Scientist: The target is a winged helix-turn-helix transcriptional regulator from Blautia, possibly one domain of it: MLNRKDFLFMKILYKEKCTSYFISMTMREVAAEVGTSKSTVYRSFLKLLEKGLIKKGCLSEKAETYYLTEKGIKTIENGGYEEC
The starting design is a 94-residue minibinder: GKAEKREMEAEQAEFLREAKGKSKEEIFRLYKKFLKALVKILRKFGKEETADELESLVDDIVEFLKKRYAKLSPKEARRVLEGHPKQQIDYLTQ

Modelled complex:
Amino acid sequence: MLNRKDFLFMKILYKEKCTSYFISMTMREVAAEVGTSKSTVYRSFLKLLEKGLIKKGCLSEKAETYYLTEKGIKTIENGGYEEC
Amino acid sequence: GKAEKREMEAEQAEFLREAKGKSKEEIFRLYKKFLKALVKILRKFGKEETADELESLVDDIVEFLKKRYAKLSPKEARRVLEGHPKQQIDYLTQ
């Protein structure tokens, strides 16, 4: 089930056009944009990865990066109807 | 296939060679040239949809990485950018 923070993080990826392997954000970058901890982003991203809503992109040095999949994009664009 | 990946790896080798000792602006210009070369190889091997997608992203990729690496020295920027081509080639040829 997606909570409000999960949608917030996905909206950041969407706003920053992180929708491809080539354009993708680290958890640290997402955490900084929101003003929260990396660990909070990490726990959310584990769920989003499991649900196929985000994927890993091109590494930034040693840091993993993430972007919205097609499913993730549709979820954001449909946001009010598909929440569980 | 193997032939497509070898052509992309040849372009990677060219980028790595040309980027030595260059300014940060020149390194990003060379990286953009590398991405455009990958587009041409994708089309050559019949991957037109993937080529169209990458071509549409080239400028955005370069600008995104310029922003991400804005505080890095030329040497540091070259080091981190040198890690991108292999990953991108593997991604495009898997």
Where do the two meet?

Colleague: On the target, mostly at two loops. One runs from Cys18 through Phe22 to Thr26, the other from Cys58 to Glu61. Phe22 and Ile23 offer greasy surface, while Glu16, Glu29 and Glu61 add negative charge around it. The binder answers with its helices 3 and 4. Leu54, Ile61, Tyr91 and Leu92 lie against target Phe22, Phe64 reaches Cys18, Ile23 and Ser24, and Lys67, Arg68 and Arg79 pair with the three glutamates. Keep in mind that the structures and the binding effects are both computed, scored by a model rather than measured, so whether any of these designs really binds is unknown.

Scientist: Start with Arg68Leu. Binder Arg68, on helix 3, forms a salt bridge with target Glu29, and its side chain hydrogen-bonds to the backbone of Ser24. Does the mutation weaken binding?

Colleague: Yes, by a large margin in the prediction. The model can't place this variant confidently, so there are no new contacts to read. Leucine has no charge to offer Glu29 and can't hydrogen-bond through its side chain, which probably explains the loss. The parent sequence stays as it is.

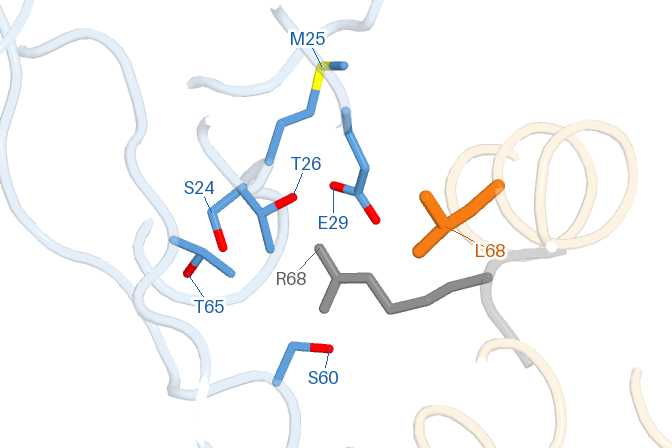
Close-up of Arg68Leu, with the old arginine in gray, the new leucine in orange and target residues Ser24, Met25, Thr26, Glu29, Ser60 and Thr65 in blue. Throughout, dashed lines are the polar contacts of just the one model drawn; some don't hold up in repeat predictions, and the text doesn't count them.

Scientist: Next is Leu57Tyr, also on helix 3. Binder Leu57 only grazes target Ser20, Phe22 and Ile23. Real talk, is this mutation bad news for binding?

Colleague: Yes, predicted binding suffers, though not as severely as with Arg68Leu. The odd part is that Tyr57 makes fuller contact than leucine did, resting against Ser20 and Phe22. More contact doesn't bring a better prediction here. Perhaps the larger side chain is a poor fit, but the contacts alone don't show why. The mutation is dropped.

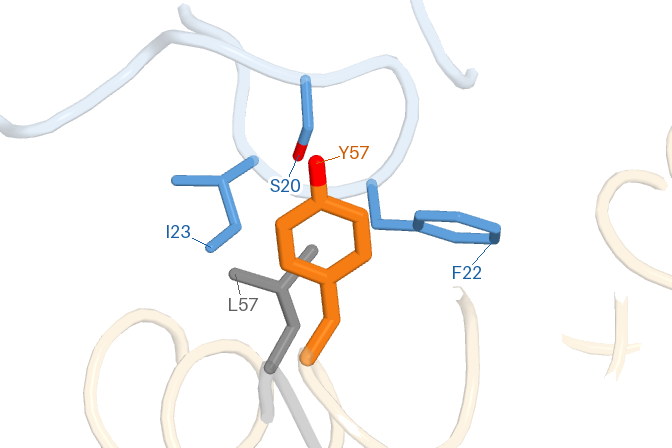
Close-up of Leu57Tyr beside target residues Ser20, Phe22 and Ile23.

Scientist: Then Asp60Asn. Binder Asp60, on helix 3, has just a marginal contact with target Ile23. Is the mutation an upgrade?

Colleague: No, the model calls it more of a sidegrade. Asn60 keeps the same marginal contact, and the two side chains are nearly equal in size, so a small effect is reasonable. One detail doesn't fit neatly: the salt bridge between binder Lys67 and target Glu16 is missing from this model, yet the predicted binding hardly moves. The parent sequence carries on without the mutation.

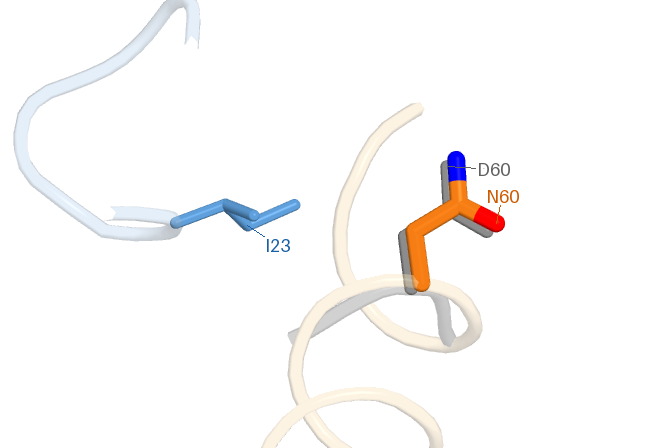
Close-up of Asp60Asn beside target residue Ile23.

Scientist: On helix 4, Tyr91Trp. Binder Tyr91 lies against target Tyr21 and Phe22. What's the mutation likely to do to binding?

Colleague: Likely nothing, according to the prediction. Trp91 rests on the same two target residues. Swapping one large aromatic side chain for another probably preserves what matters at this spot. With no gain to bank, Tyr91 stays.

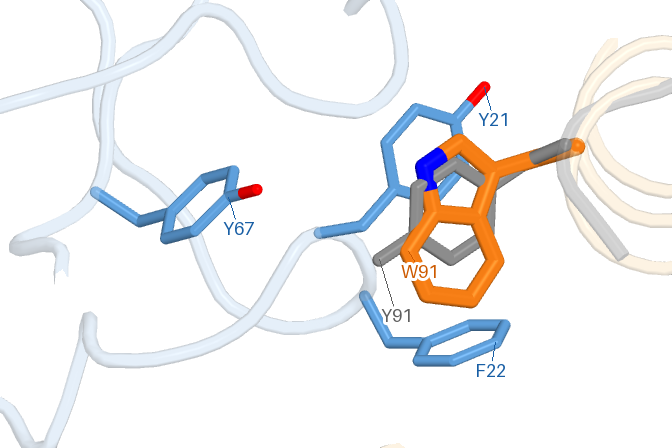
Close-up of Tyr91Trp beside target residues Tyr21, Phe22 and Tyr67.

Scientist: Now a double variant, Phe64Val + Val80Leu. Binder Phe64, on helix 3, packs against target Cys18, Ile23 and Ser24. Val80, on helix 4, sits against target Glu61. Does the pair weaken binding?

Colleague: Yes, and the predicted drop is large. Neither new side chain has a trustworthy position in the model, so the contacts can't be compared. Valine is much smaller than phenylalanine and may leave space unfilled, but the two mutations arrive together and this variant can't say which does the harm. Neither is kept.

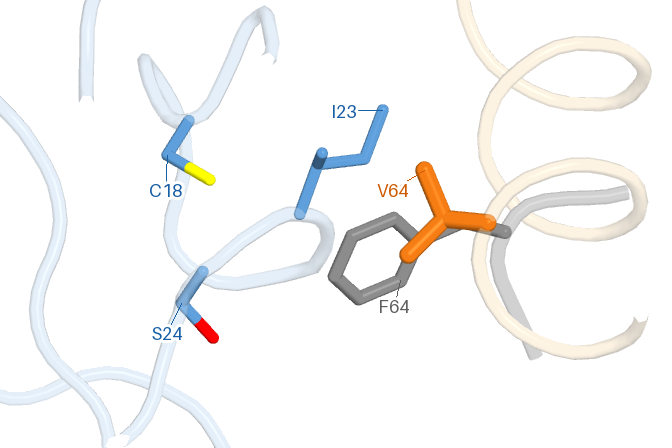
Close-up of Phe64Val beside target residues Cys18, Ile23 and Ser24.

Scientist: Another pair, Ala3Glu + Glu63Ser. Ala3 is on the binder's helix 1 and Glu63 on helix 3, and neither has a steady contact with the target. Real talk, is this bad news for binding?

Colleague: No, good news: predicted binding rises plainly. Still, Glu3 and Ser63 don't touch the target steadily either, so the interface contacts don't explain the gain, and nothing here separates one mutation from the other. Both go into the parent sequence.

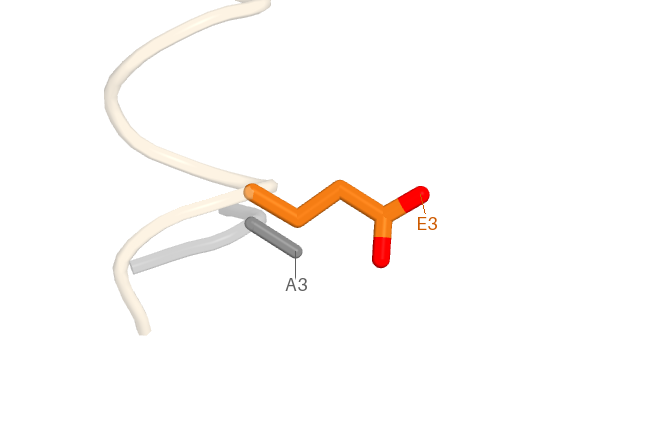
Close-up of Ala3Glu, with no target residue close enough to be drawn.

Scientist: Back to binder position 64, this time with Phe64Leu alone. In the updated parent sequence, Phe64 touches target Cys18, Ile23, Ser24 and Met25. Is the mutation an upgrade?

Colleague: No, a downgrade, and a large one in the prediction. Leu64 holds on to Ile23 but loses the other three residues. Binder Leu57 picks up a contact with target Phe22, which doesn't rescue the result. Leucine is greasy too, so the likely shortfall is size, aromatic character or both. Phe64 stays.

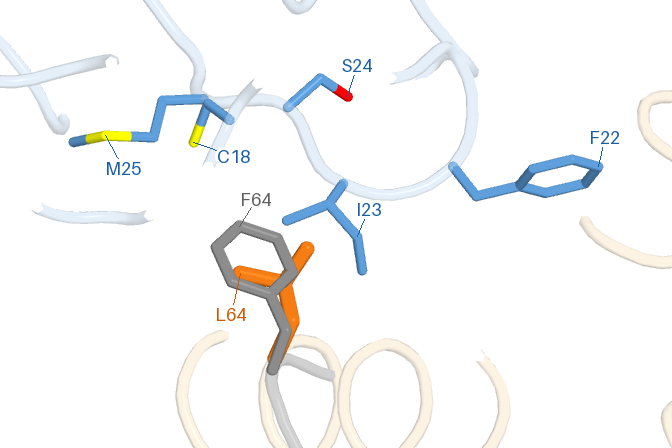
Close-up of Phe64Leu beside target residues Cys18, Phe22, Ile23, Ser24 and Met25.

Scientist: Glu14Lys + Glu53His comes next. Glu14 is on the binder's helix 1 and Glu53 on helix 3, both without steady target contact. What's the pair likely to do to binding?

Colleague: Likely nothing, as the model sees it. Lys14 and His53 also stay clear of the target, so these changes of charge probably happen too far from the interface to matter much. The parent sequence is unchanged.

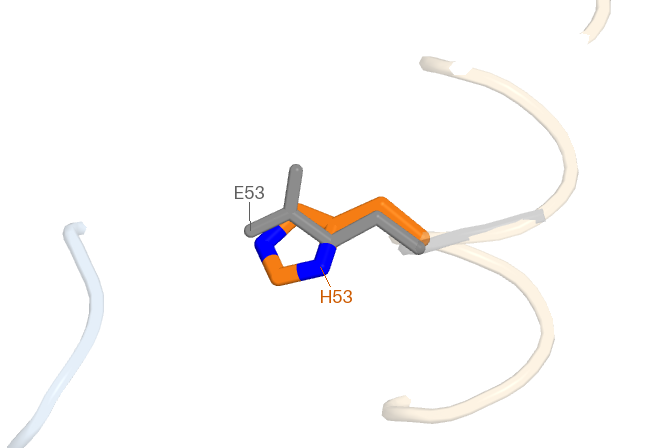
Close-up of Glu53His, with no target residue close enough to be drawn.

Scientist: Consider Leu54Thr. Binder Leu54, on helix 3, packs against target Phe22. Does the mutation weaken binding?

Colleague: Yes, it does in the prediction, to a plain degree. Thr54 has no steady contact with the target, and elsewhere the hydrogen bond from the backbone of binder Gln87 to target Tyr21 disappears. A smaller, more polar side chain is probably a poor partner for Phe22. Leu54 is retained.

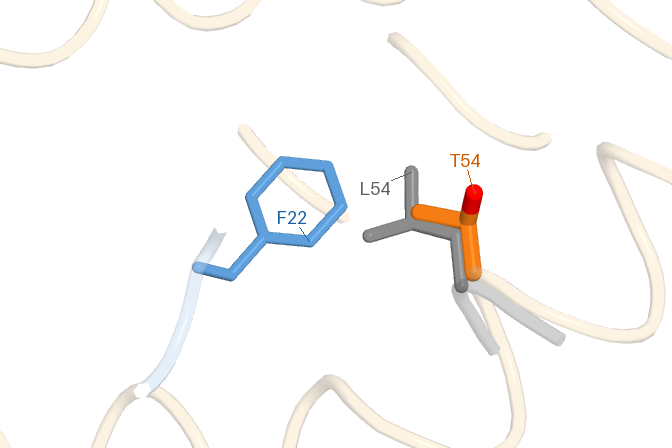
Close-up of Leu54Thr beside target residue Phe22.

Scientist: Same binder position, different replacement: Leu54Val, with Leu54 still against target Phe22. Real talk, is it bad news for binding?

Colleague: No, it's neutral news in the prediction. Val54 keeps the contact with Phe22. Valine and threonine are close in size, so comparing the two variants suggests that greasiness counts for more here than leucine's extra bulk. Since nothing is gained, the parent sequence keeps leucine.

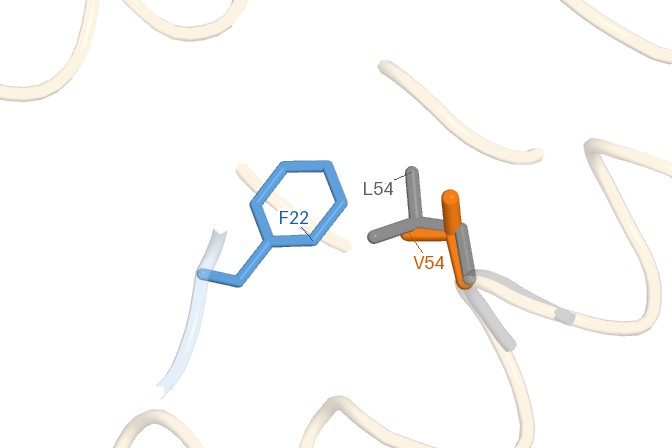
Close-up of Leu54Val beside target residue Phe22.

Scientist: Return to binder Arg68 with Arg68Tyr. The arginine has its salt bridge to target Glu29 and its side-chain hydrogen bond to the backbone of Ser24, and it now also rests on Ser60. Is the mutation an upgrade?

Colleague: No, a downgrade, and the predicted loss is large. Tyr68 has no reliable placement in the model. Tyrosine is big and can hydrogen-bond, but it brings no positive charge for Glu29, which is the likeliest problem. The mutation is rejected.

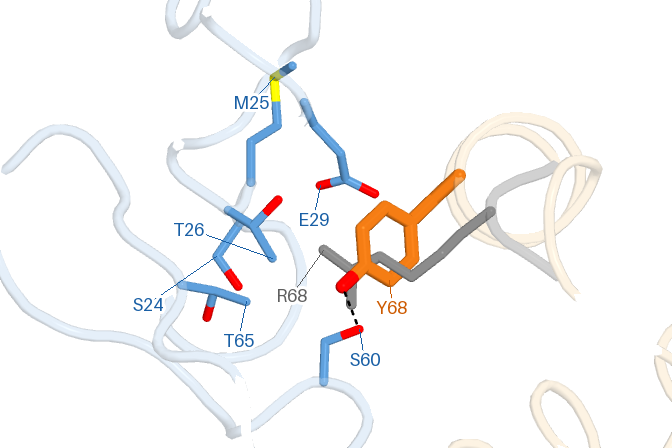
Close-up of Arg68Tyr beside target residues Ser24, Met25, Thr26, Glu29, Ser60 and Thr65.

Scientist: On helix 4, His84Arg. Binder His84 packs against target Cys58. What's the mutation likely to do to binding?

Colleague: Likely enhance it, by a plain step in the prediction. Arg84 keeps the Cys58 contact, and its side chain adds a hydrogen bond to the backbone of target Phe22. Binder Phe64 loses its contact with Ser24 in this model, so the picture isn't all gain. Arginine's longer, polar side chain probably makes the extra bond possible. The mutation joins the parent sequence.

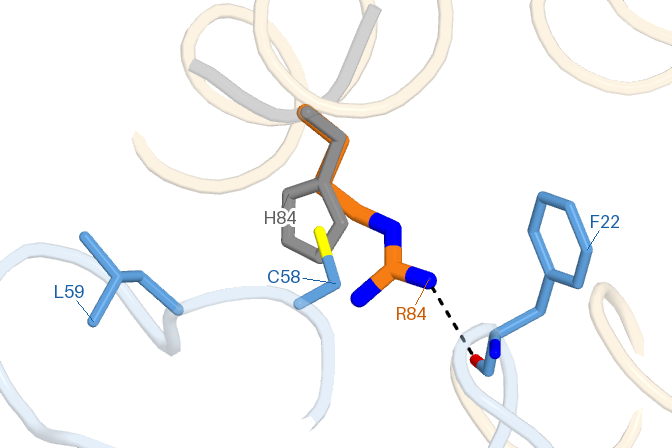
Close-up of His84Arg beside target residues Phe22, Cys58 and Leu59.

Scientist: Binder position 57 again, now Leu57Asp. The leucine brushes target Ser20 and Phe22. Does the mutation weaken binding?

Colleague: Yes, predicted binding drops plainly. Asp57 has no steady target contact, and a new hydrogen bond between binder Tyr69 and target Ser60 doesn't make up for it. A charged side chain is probably unwelcome so near greasy Phe22. Leu57 remains.

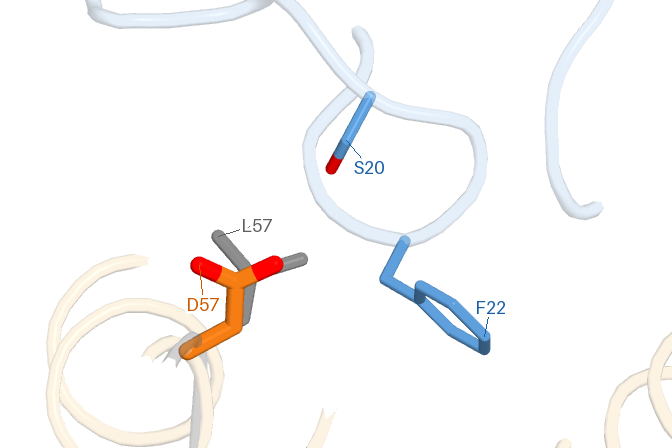
Close-up of Leu57Asp beside target residues Ser20 and Phe22.

Scientist: Gln87Met, on helix 4. Binder Gln87 packs against target Cys58 and Leu59, its side chain hydrogen-bonds to the backbone of Leu59, and its own backbone hydrogen-bonds to Tyr21. Real talk, is the mutation bad news for binding?

Colleague: No, the prediction is neutral. Met87 keeps the packing and the backbone bond to Tyr21 but gives up the side-chain bond to Leu59. Binder Tyr69 gains a hydrogen bond to target Ser60. The contacts that survive are probably enough to hold the level. Gln87 stays in the parent sequence.

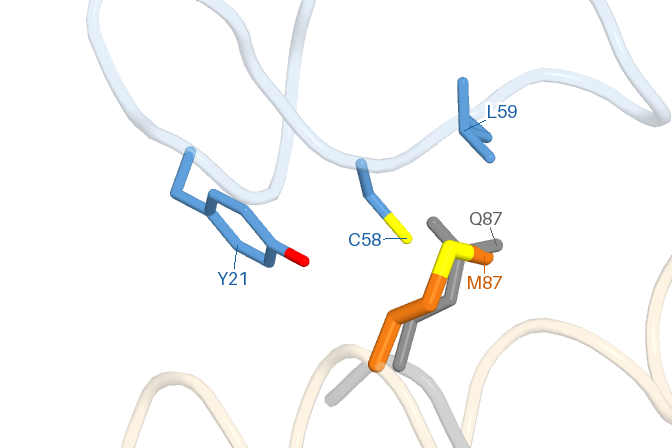
Close-up of Gln87Met beside target residues Tyr21, Cys58 and Leu59.

Scientist: One more replacement for binder Arg68, which still pairs with target Glu29 and bonds to the backbone of Ser24: Arg68Glu. Is it an upgrade?

Colleague: No, a downgrade, again a large one in the prediction. Glu68 puts a negative charge close to Glu29, which is negative too, so repulsion probably replaces attraction. The parent sequence keeps its arginine.

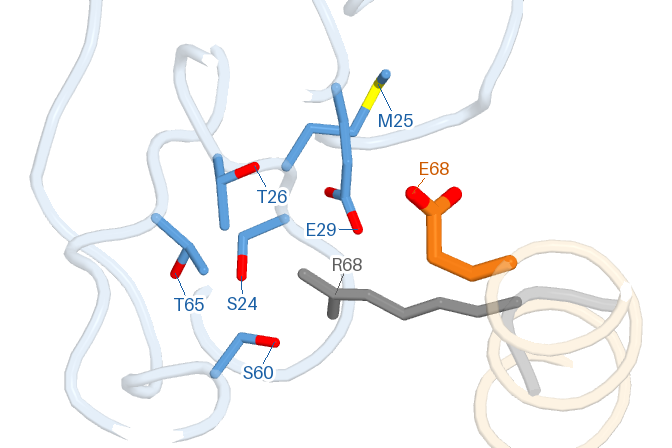
Close-up of Arg68Glu beside target residues Ser24, Met25, Thr26, Glu29, Ser60 and Thr65.

Scientist: Gln88Glu, on helix 4. Binder Gln88 packs against target Phe22. What's the mutation likely to do to binding?

Colleague: Likely enhance it, plainly so in the prediction. Glu88 keeps the contact with Phe22. The new contacts are elsewhere: binder Phe64 touches Ser24 again, and Tyr69 hydrogen-bonds to target Ser60. Nothing at position 88 itself accounts for the gain, so the cause stays open. The mutation is carried forward.

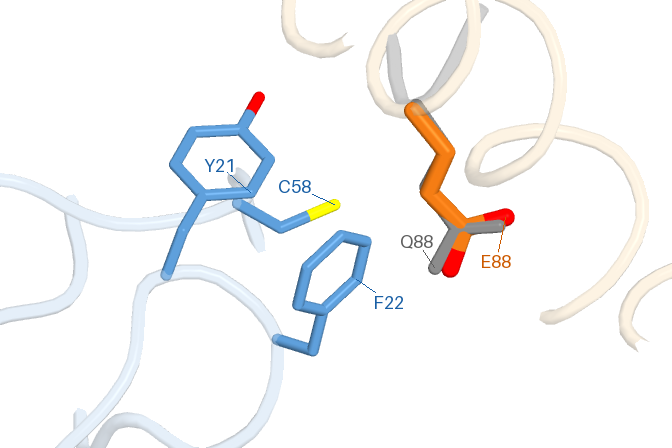
Close-up of Gln88Glu beside target residues Tyr21, Phe22 and Cys58.

Scientist: Now Phe64Asn + Arg79Tyr. Binder Phe64 packs against target Cys18, Ile23 and Ser24, while Arg79, on helix 4, has a salt bridge with Glu61. Does the pair weaken binding?

Colleague: Yes, predicted binding is plainly weaker. Asn64 reaches only Ile23, and Tyr79 rests on Glu61 without a salt bridge. Binder Arg68 gains some packing against Glu29. A small polar side chain at 64 and a lost charge at 79 could each hurt, but the pair doesn't divide the blame. Both mutations are left out.

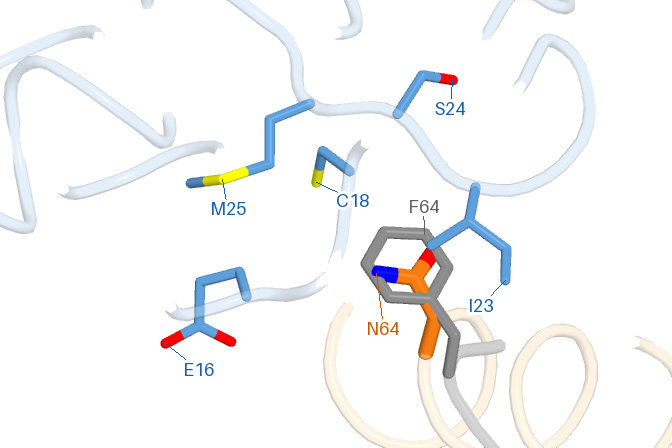
Close-up of Phe64Asn beside target residues Glu16, Cys18, Ile23, Ser24 and Met25.

Scientist: Which sequence is the overall best?

Colleague: The one carrying Ala3Glu + Glu63Ser + His84Arg + Gln88Glu, predicted to bind far better than the starting design: GKEEKREMEAEQAEFLREAKGKSKEEIFRLYKKFLKALVKILRKFGKEETADELESLVDDIVSFLKKRYAKLSPKEARRVLEGRPKQEIDYLTQ

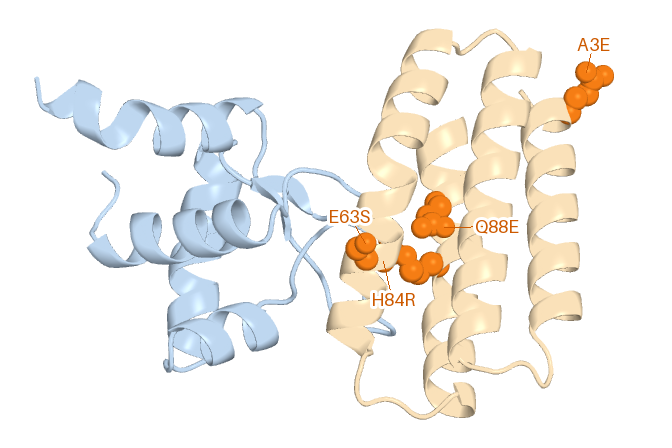
The whole final complex, with the target in pale blue, the binder in pale orange and the side chains that differ from the start as orange spheres.

Scientist: So what does this target want from a binder?

Colleague: Above all, the predictions favor a positive charge facing Glu29. Arginine at binder position 68 does that job, and greasy, aromatic and negative replacements all cost a lot.

Next comes a large aromatic side chain at 64, against Cys18, Ile23 and Ser24. Leucine alone is much worse there. Valine and asparagine also appear in weaker variants, though each has a companion mutation.

Around Phe22, the predictions favor greasy contact. Position 54 accepts leucine or valine but not threonine, and position 91 accepts tyrosine or tryptophan. Position 57 is best left as leucine, since both a bulkier tyrosine and a charged aspartate do worse.

Near the Cys58 to Glu61 loop, arginine at 84 is favored over histidine, and 87 tolerates glutamine or methionine. Keeping Arg79 opposite Glu61 is sensible, but its value is never isolated. Nor are Ile61, Lys67 and Leu92 tested, although all three touch the target in the final model.

Glutamate at 88 is favored for reasons the contacts don't reveal. The same holds for Ala3Glu + Glu63Ser, away from the interface, where the credit can't be split.

What to avoid is clearer: losing the positive charge at 68, shrinking the aromatic at 64, or putting polar or charged groups at 54 and 57, beside Phe22.